# Changes to a minibinder against FliS

The target was protein FliS from Planctomicrobium piriforme.

Target sequence: MIGLNLLRAKARDMHPHLAYRRSAQSAWTRIDMLLAIYNAAIESMDSGIDLLNRHDSQAYPSAQLRTSQLLLLLLDGIDPDSAEVSARIRDLCIFCFSQISTPSIENWTNAREVLATLRDGFEAIRAEGVRLEAEGVIPQLSMSASHTVLHA

Starting binder sequence: MIEKEYKKKYKKVKKLIKKYPKNSPEVKELLKAVKDELSSPDEEIAEVIKTISLASLLMIEFLVEDLGLSKDELKEIVSEEELDKYFNK

Computed backbone of the complex, before any changes:
């Protein structure tokens, strides 16, 4: 009979990057989803900054659009009335949105610095966020599928 | 429509930018306040993590296009009602 540890090892081998994200628990976590959005937004900002440095006016509008969409996704997941810190994060994301609306390396760098600071903060507490979700203090993503909460 | 949803949210953000413009000192204050709270997470930080919306068409698009989740994987985290909206466009 295969032991429990061996079964866990087999599950991790199917998708290395997904298995890493699932190794501490059975499903996607809310904090890992949040970090994924932050990382995608920062990567999009780095692309936009690179395009501005290279004066690539052909490709810049697509990077601006994608960055805008990712910032809107972050904003969509914030309820500014639930906590003061939520309202502050909302305001920071709105600032980032305004900065990337101008084809300015300085403005895009300002936005990137804000998002990177937020991302690093959430990354530093990632283990705490995973633990809170596993303990039921934060509802698990799989348990939320039948009771969707809308945040404008 | 995913494009309609994007345009709706874009208009909302544009109004907020005009209503609550922020300058550099204000942004530095906000960022410091959030950074300090993240250094000693509390119930408010748990609330931020808790409120990620999975019903949004924008979120579902991100999960599919950026993270590569299959429809079967999505059923574990998004209601079938919201999935039908996205896939029936």
């Amino acid at each position: 009979m295969i032991g429990l540890n061996l079964l866990r090892a087999k599950a991790r081998d199917m998708h290395p990057h997904l298995a890493y994200r699932r190794s501490a628990q059975s499903a996607w976590t809310r904090i890992d989803m949040l970090l994924a959005i932050y990382n995608a937004a920062i990567e999009s900002m780095d692309s936009g900054i690179d395009l501005l440095n290279r004066h690539d006016s052909q490709a810049y509008p697509s990077a601006q659009l994608r960055t805008s969409q990712l910032l809107l996704l972050l904003l969509d997941g914030i309820d500014p009335d639930s906590a003061e810190v939520s309202a502050r994060i909302r305001d920071l994301c709105i600032f980032c949105f305004s900065q990337i609306s101008t084809p300015s390396i300085e403005n895009w760098t300002n936005a990137r610095e804000v998002l990177a600071t937020l991302r690093d903060g959430f990354e530093a507490i990632r283990a705490e966020g995973v633990r809170l979700e596993a303990e039921g203090v934060i509802p698990q993503l799989s348990m939320s599928a039948s009771h969707t909460v809308l945040h404008a | 429509m995913i494009e309609k949803e994007y345009k709706k949210k874009y208009k909302k953000v544009k109004k907020l930018i005009k209503k609550y413009p922020k300058n550099s000192p204000e942004v530095k204050e906000l960022l410091k306040a959030v950074k300090d709270e993240l250094s000693s997470p509390d119930e408010e930080i748990a609330e931020v993590i808790k409120t990620i919306s999975l019903a949004s068409l924008l979120m579902i698009e991100f999960l599919v296009e950026d993270l590569g989740l299959s429809k079967d994987e999505l059923k574990e985290i998004v209601s079938e009602e919201e999935l039908d909206k996205y896939f029936n466009k």

All structures and outcomes described here were predicted computationally, and none was tested by experiment.

## L31F/M59H

Binder Leu31, in helix 2, lay against target Leu92, Val114, Thr117 and Leu118, while Met59, in helix 4, met target Ile37 and Leu73. Together, L31F/M59H was predicted to impair binding severely, and no reliable placement of the binder emerged. A bulky ring at 31 or a polar one at 59 may have suited these largely aliphatic surfaces poorly.

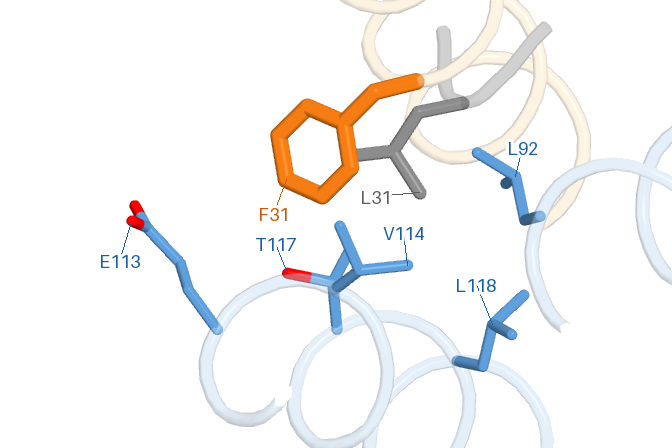
L31F near target Leu92, Val114, Thr117 and Leu118, with the old side chain gray, the new one orange and target residues blue. Dashes in these pictures mark polar contacts in a single prediction; a bond that most other predictions lack is treated as absent in the text.

## M1S/L38F

Binder Met1 had no persistent partner, and Leu38, in helix 2, touched target Gly121 and Phe122. M1S/L38F was predicted to improve binding and became the parent sequence. Ser1 stayed free, whereas Phe38 kept the old contacts and added target Ile125. The ring plausibly filled space over the glycine, which has no side chain, although neither change was tried alone.

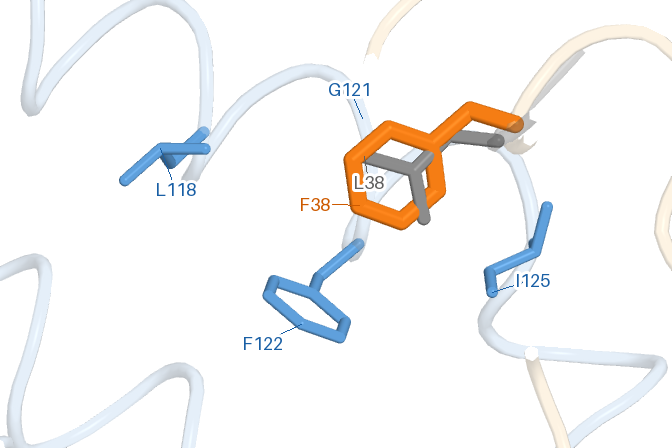
L38F beside target Gly121, Phe122 and Ile125.

## L31P/E73W

Binder Leu31 rested on target Leu92, Val114 and Thr117; Glu73, in helix 5, only grazed target Arg22. L31P/E73W was predicted to diminish binding greatly, leaving the binder's placement uncertain. Proline lacks a backbone amide hydrogen and may have distorted helix 2, but Trp73 could also have contributed.

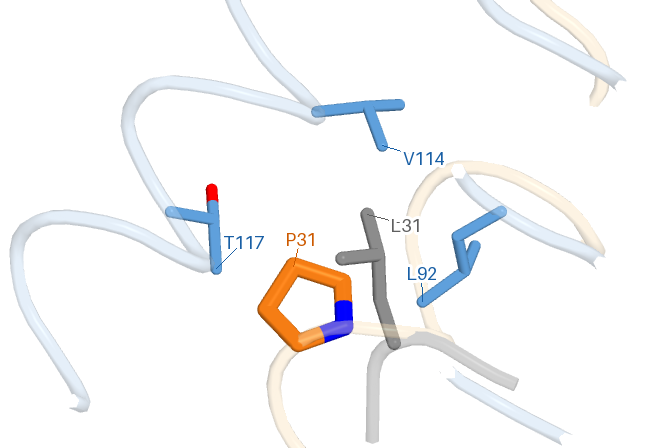
L31P laid onto the parent's pose, with target Leu92, Val114 and Thr117.

## L30E/I49R

Binder Leu30, in helix 2, contacted target Arg88 and Leu92, and Ile49, in helix 3, contacted target Arg30, Ile31 and Ile138. This pair was predicted to impair binding sharply, and no trustworthy complex was obtained. Both changes put charge into nonpolar contacts, and Arg49 may also have been repelled by target Arg30.

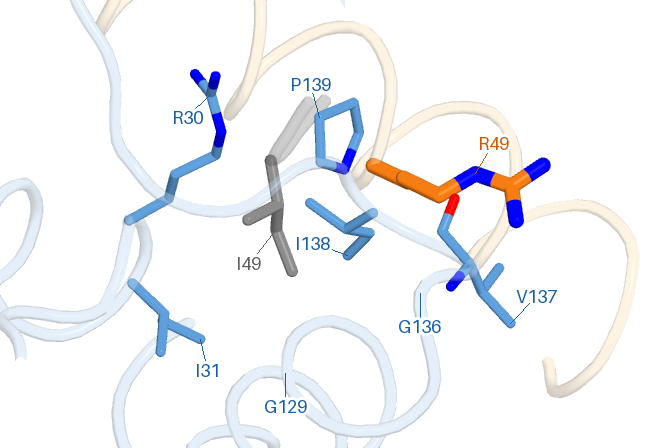
I49R laid onto the parent's pose, near target Arg30, Ile31 and Ile138.

## P41M/F62E

Binder Pro41, in a loop, touched target Ile125. Phe62, in helix 4, sat among target Ala36, Ile37, Ala40, Leu70 and Leu73. P41M/F62E was predicted to diminish binding greatly. The binder shifted, and although Met41 still reached target Ile125, Glu62 found no lasting partner. Exchanging a ring for a carboxylate on this hydrophobic patch was the likelier cause.

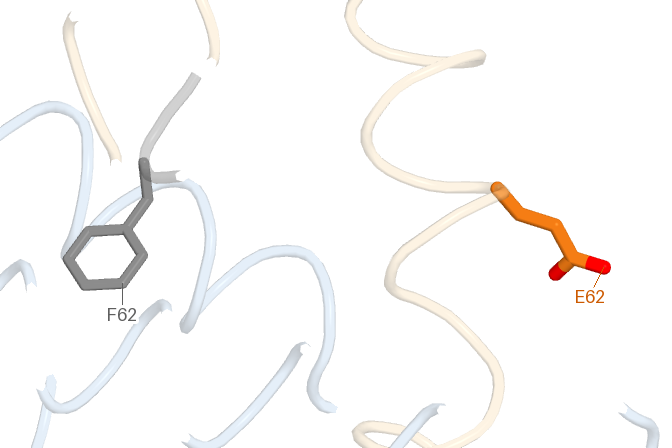
F62E with the old binder laid onto the new pose and no target residue close enough to draw.

## K9L/I52F

Binder Lys9, in helix 1, formed a salt bridge with target Asp76. Loop residue Ile52 touched target Leu34 and made a backbone hydrogen bond to target Arg30. K9L/I52F was predicted to leave binding essentially unchanged and was not kept. Leu9 lay against target Leu72 and Asp76, while Phe52 additionally reached target Ile37, Leu74, Gly77 and Ile78. Broader nonpolar contact may have offset the lost salt bridge.

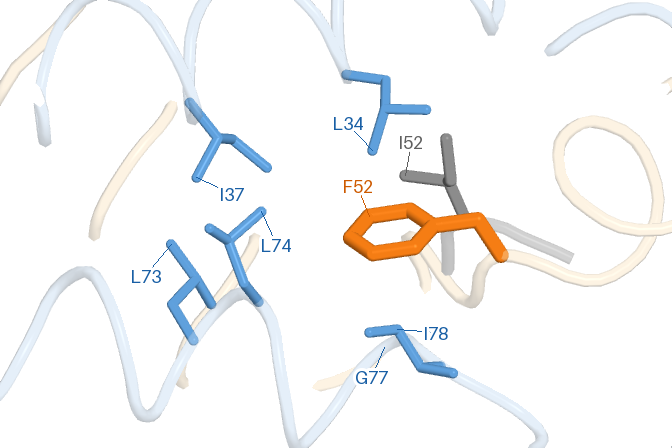
I52F among target Leu34, Ile37, Leu74, Gly77 and Ile78.

## I17S/Y20M

Binder Ile17, in helix 1, met target Ile94, Phe97 and Ser98, while Tyr20, in the following loop, had no consistent partner. The design was predicted to boost binding and became the parent sequence. Ser17 only brushed the target, but Met20 settled against target Asp91 and Ile94. Elsewhere, binder Ser53 gained a hydrogen bond to target Asp76. The smaller serine may have let the flexible methionine approach the target helix.

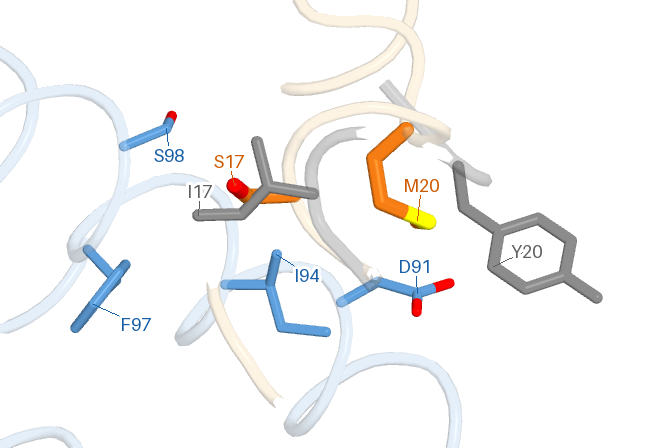
I17S/Y20M beside target Asp91, Ile94, Phe97 and Ser98.

## E37L/I77V

Binder Glu37, in helix 2, touched target Val85, and Ile77, in helix 5, spanned target Trp28 and Leu141. E37L/I77V was predicted to impair binding severely. Leu37 kept its partner, but Val77 retained only target Leu141, and binder Ser53 lost its hydrogen bond. Valine was perhaps too short to reach the tryptophan, though this hardly accounted for so large an effect.

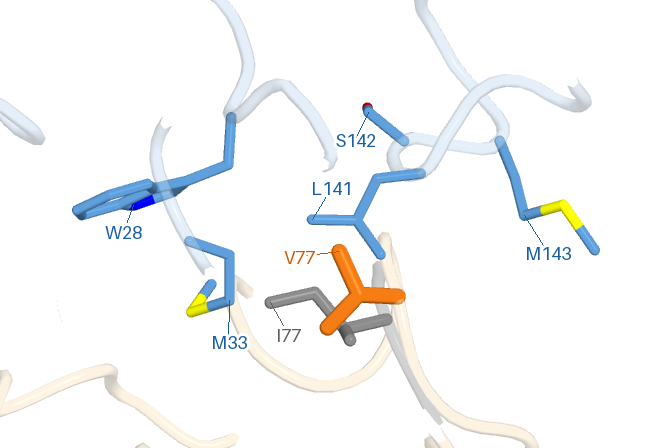
I77V with target Trp28, Met33 and Leu141.

## S40D/L83V

Neither binder Ser40, in a loop, nor Leu83, in helix 6, regularly touched the target. Changing both was predicted to diminish binding. The new residues also stayed clear, and the Ser53 bond to target Asp76 disappeared. Direct contacts offered no explanation; an effect on the binder's own shape was possible.

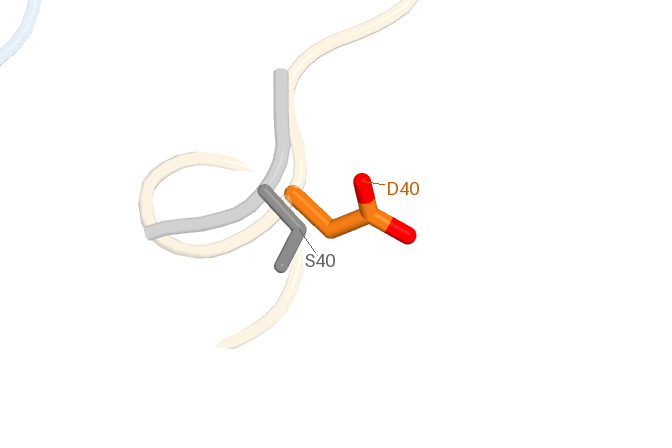
S40D, with no target residue close enough to draw.

## K50R/I52S

Binder Lys50, in helix 3, lay against target Ile138 and Pro139, and Ile52 now covered target Arg30, Met33 and Leu34. K50R/I52S was predicted to impair binding. Arg50 preserved its contacts, but Ser52 made only a backbone hydrogen bond to target Arg30. Since phenylalanine had been tolerated alongside K9L, position 52 probably needed hydrophobic bulk.

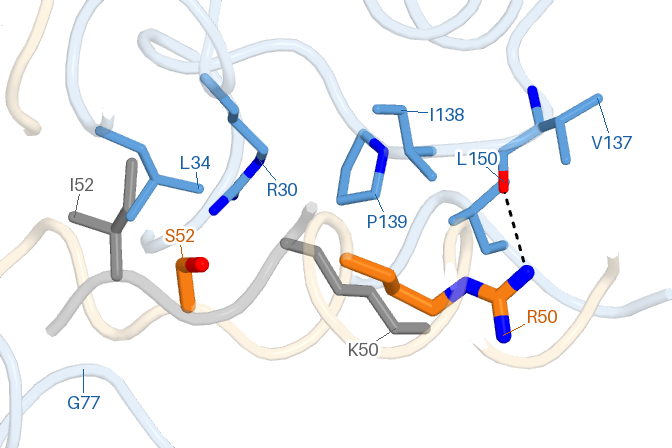
K50R/I52S near target Arg30, Leu34, Ile138 and Pro139.

## L30W/L54D

Binder Leu30 rested on target Arg88 and Leu92, and loop residue Leu54 on target Leu141. These changes were predicted to diminish binding. Trp30 added target Asp91, while Asp54 traded the leucine contact for a salt bridge with target Arg30. Binder Met20, Ala33 and Val34 each lost a contact, suggesting that the tryptophan crowded its neighbours; the salt bridge may also have been a poor exchange.

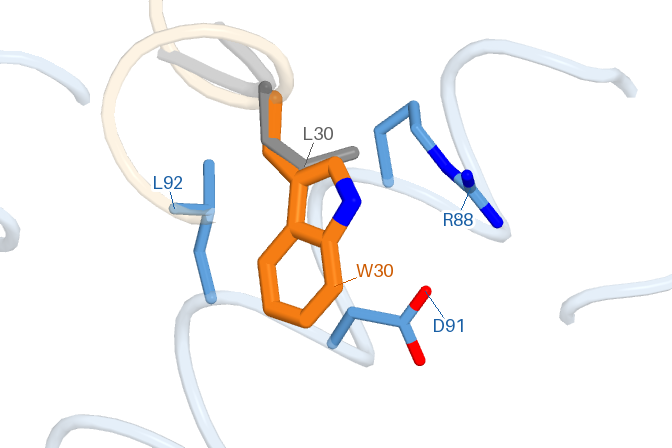
L30W beside target Arg88, Asp91 and Leu92.

## K9N/A33D

Binder Lys9 paired with target Asp76, and Ala33, in helix 2, touched target Arg88. K9N/A33D was predicted to impair binding greatly. Asp33 formed a salt bridge with target Arg88, but Asn9 only skimmed target Leu72 and Asp76. Unlike leucine, asparagine offered little nonpolar contact to replace the charge pair, and aspartate may have destabilized helix 2.

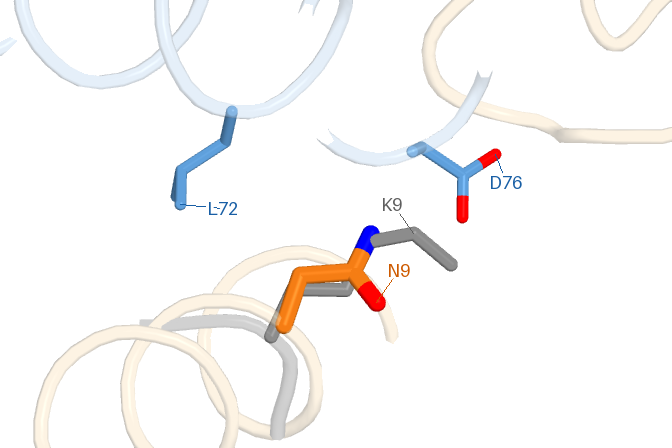
K9N near target Leu72 and Asp76.

## V34W/F38Q

In helix 2, binder Val34 met target Val85, Arg88, Ile89 and Leu92, and Phe38 covered target Gly121, Phe122 and Ile125. The pair was predicted to diminish binding sharply. Trp34 left target Arg88 and Leu92 and reached Thr117, Leu118, Gly121 and Phe122, while Gln38 kept only target Gly121. The tryptophan apparently could not compensate for a polar residue at 38, and may itself have been too large.

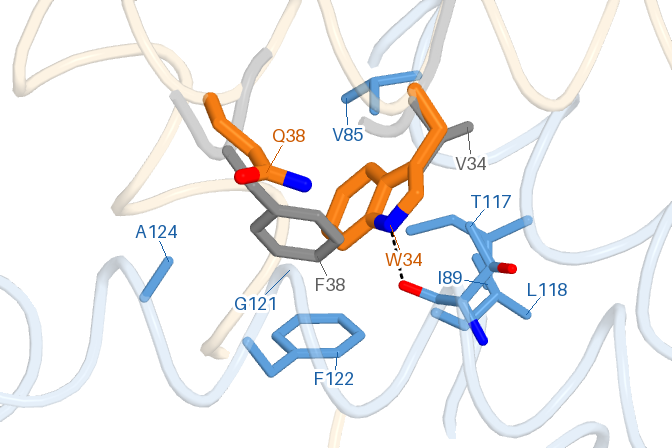
V34W/F38Q among target Val85, Ile89, Thr117, Gly121 and Phe122.

## L54V/L69F

Binder Leu54 contacted target Leu141, and Leu69, also in a loop, grazed target Trp28. L54V/L69F was predicted to impair binding. Val54 kept its partner and Phe69 engaged the tryptophan more fully, but binder Ser53 lost target Asp76 and binder Leu67 lost target Met33. Small rearrangements of the loops may have outweighed the aromatic contact.

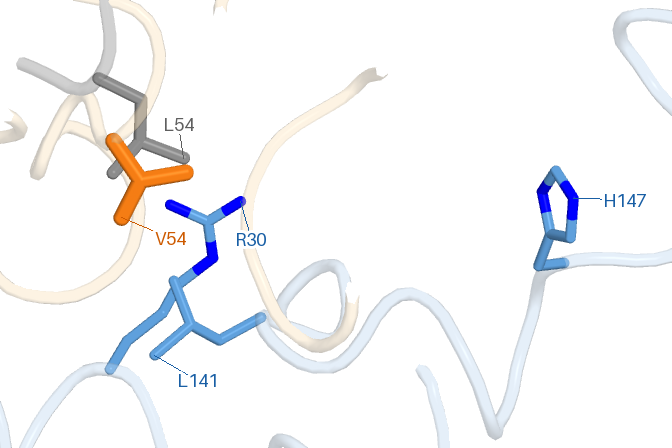
L54V near target Arg30, Leu141 and His147.

## A33K/L67M

Binder Ala33 touched target Arg88, and Leu67, in helix 4, lay against target Trp28 and Met33. This design was predicted to diminish binding. Lys33 brought positive charge close to the arginine, and Met67 moved to target His15 and Leu18. Repulsion could have contributed, although the opposite charge at 33 had not rescued its design either; so could the loss of the leucine's contacts.

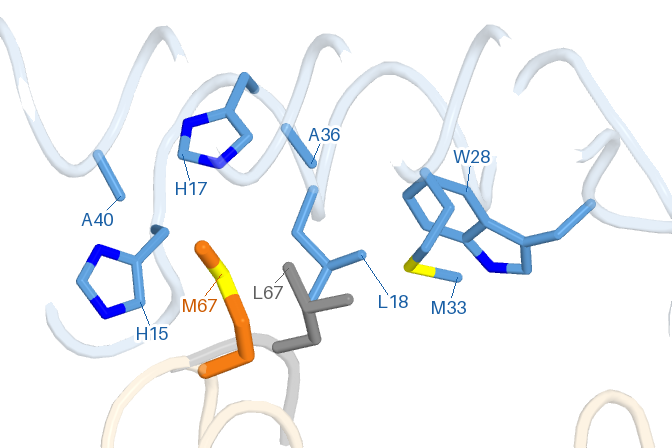
L67M with target His15, Leu18, Trp28 and Met33.

## E44Q/L67I

Binder Glu44, in helix 3, touched target Ala83, and Leu67 met target Trp28 and Met33. E44Q/L67I was predicted to impair binding. Gln44 gained hydrogen bonds to the backbone of target Glu84 and Val85, but Ile67 merely brushed target Arg22. Both replacements at 67 abandoned the same patch, suggesting that leucine's shape mattered.

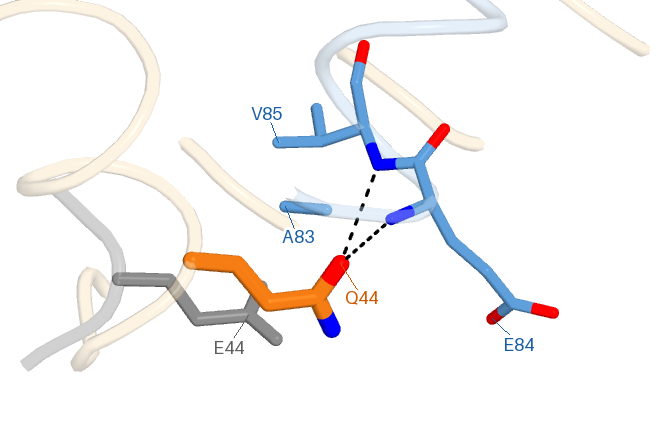
E44Q beside target Ala83, Glu84 and Val85.

## M20Y/I77W

Binder Met20 contacted target Asp91 and Ile94, and Ile77 contacted target Trp28 and Leu141. M20Y/I77W was predicted to diminish binding. Tyr20 added target Phe95, while Trp77 kept target Trp28 and exchanged Leu141 for Met33 and Ser142. Binder Ser53 again lost target Asp76. Like valine, tryptophan failed to span both of the isoleucine's partners, which may have mattered.

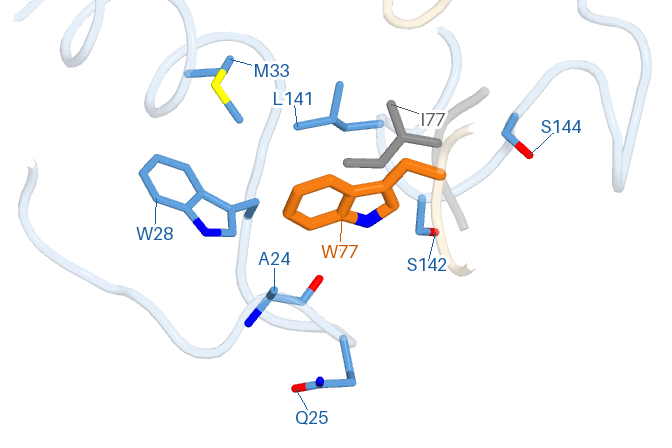
I77W near target Trp28, Met33, Leu141 and Ser142.

## The resulting design

The best design carried M1S/I17S/Y20M/L38F. It was predicted to improve binding greatly over the starting sequence, with a confidently modelled interface.

Final sequence: SIEKEYKKKYKKVKKLSKKMPKNSPEVKELLKAVKDEFSSPDEEIAEVIKTISLASLLMIEFLVEDLGLSKDELKEIVSEEELDKYFNK

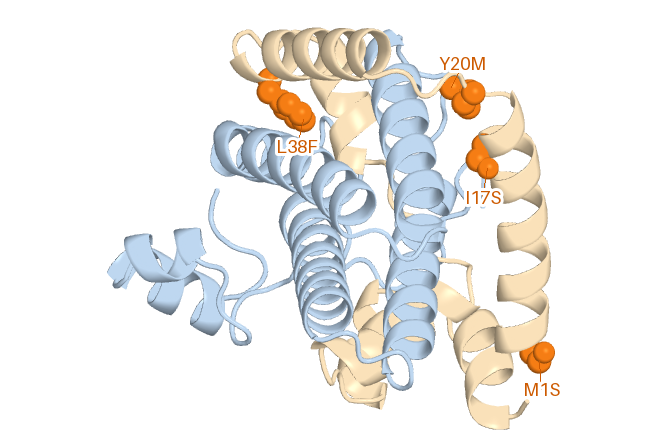
The final complex, with the target pale blue, the binder pale orange and the changed side chains as orange spheres.

## What the predictions favored

Because changes came in pairs, preferences at single positions were inferences. The predictions favored hydrophobic side chains fitted to each site. On binder helix 2, these were leucines at 30 and 31 and valine at 34 around target Leu92, with phenylalanine at 38 over target Gly121, Phe122 and Ile125. Binder Ile49 covered target Ile31 and Ile138, a sizeable nonpolar residue at 52 covered target Leu34, and Met59 and Phe62 covered target Ile37 and Leu73. Leucine at 67 and isoleucine at 77 suited target Trp28, and methionine at 20, paired with serine at 17, suited target Ile94. Binder Tyr6, Tyr10 and Val13, never varied, lay along target Leu72.

Polar contacts included salt bridges from binder Lys9 to target Asp76 and from binder Asp66 to target Arg66. The Ser53 hydrogen bond to target Asp76 vanished in many poorer designs, though it was never shown to be the cause.

The predictions disfavored charged or polar residues on the main hydrophobic patches, proline in helix 2, either charge at 33, and tryptophan at 30, 34 or 77. Added salt bridges or hydrogen bonds did not rescue designs that gave up well-fitted nonpolar contacts.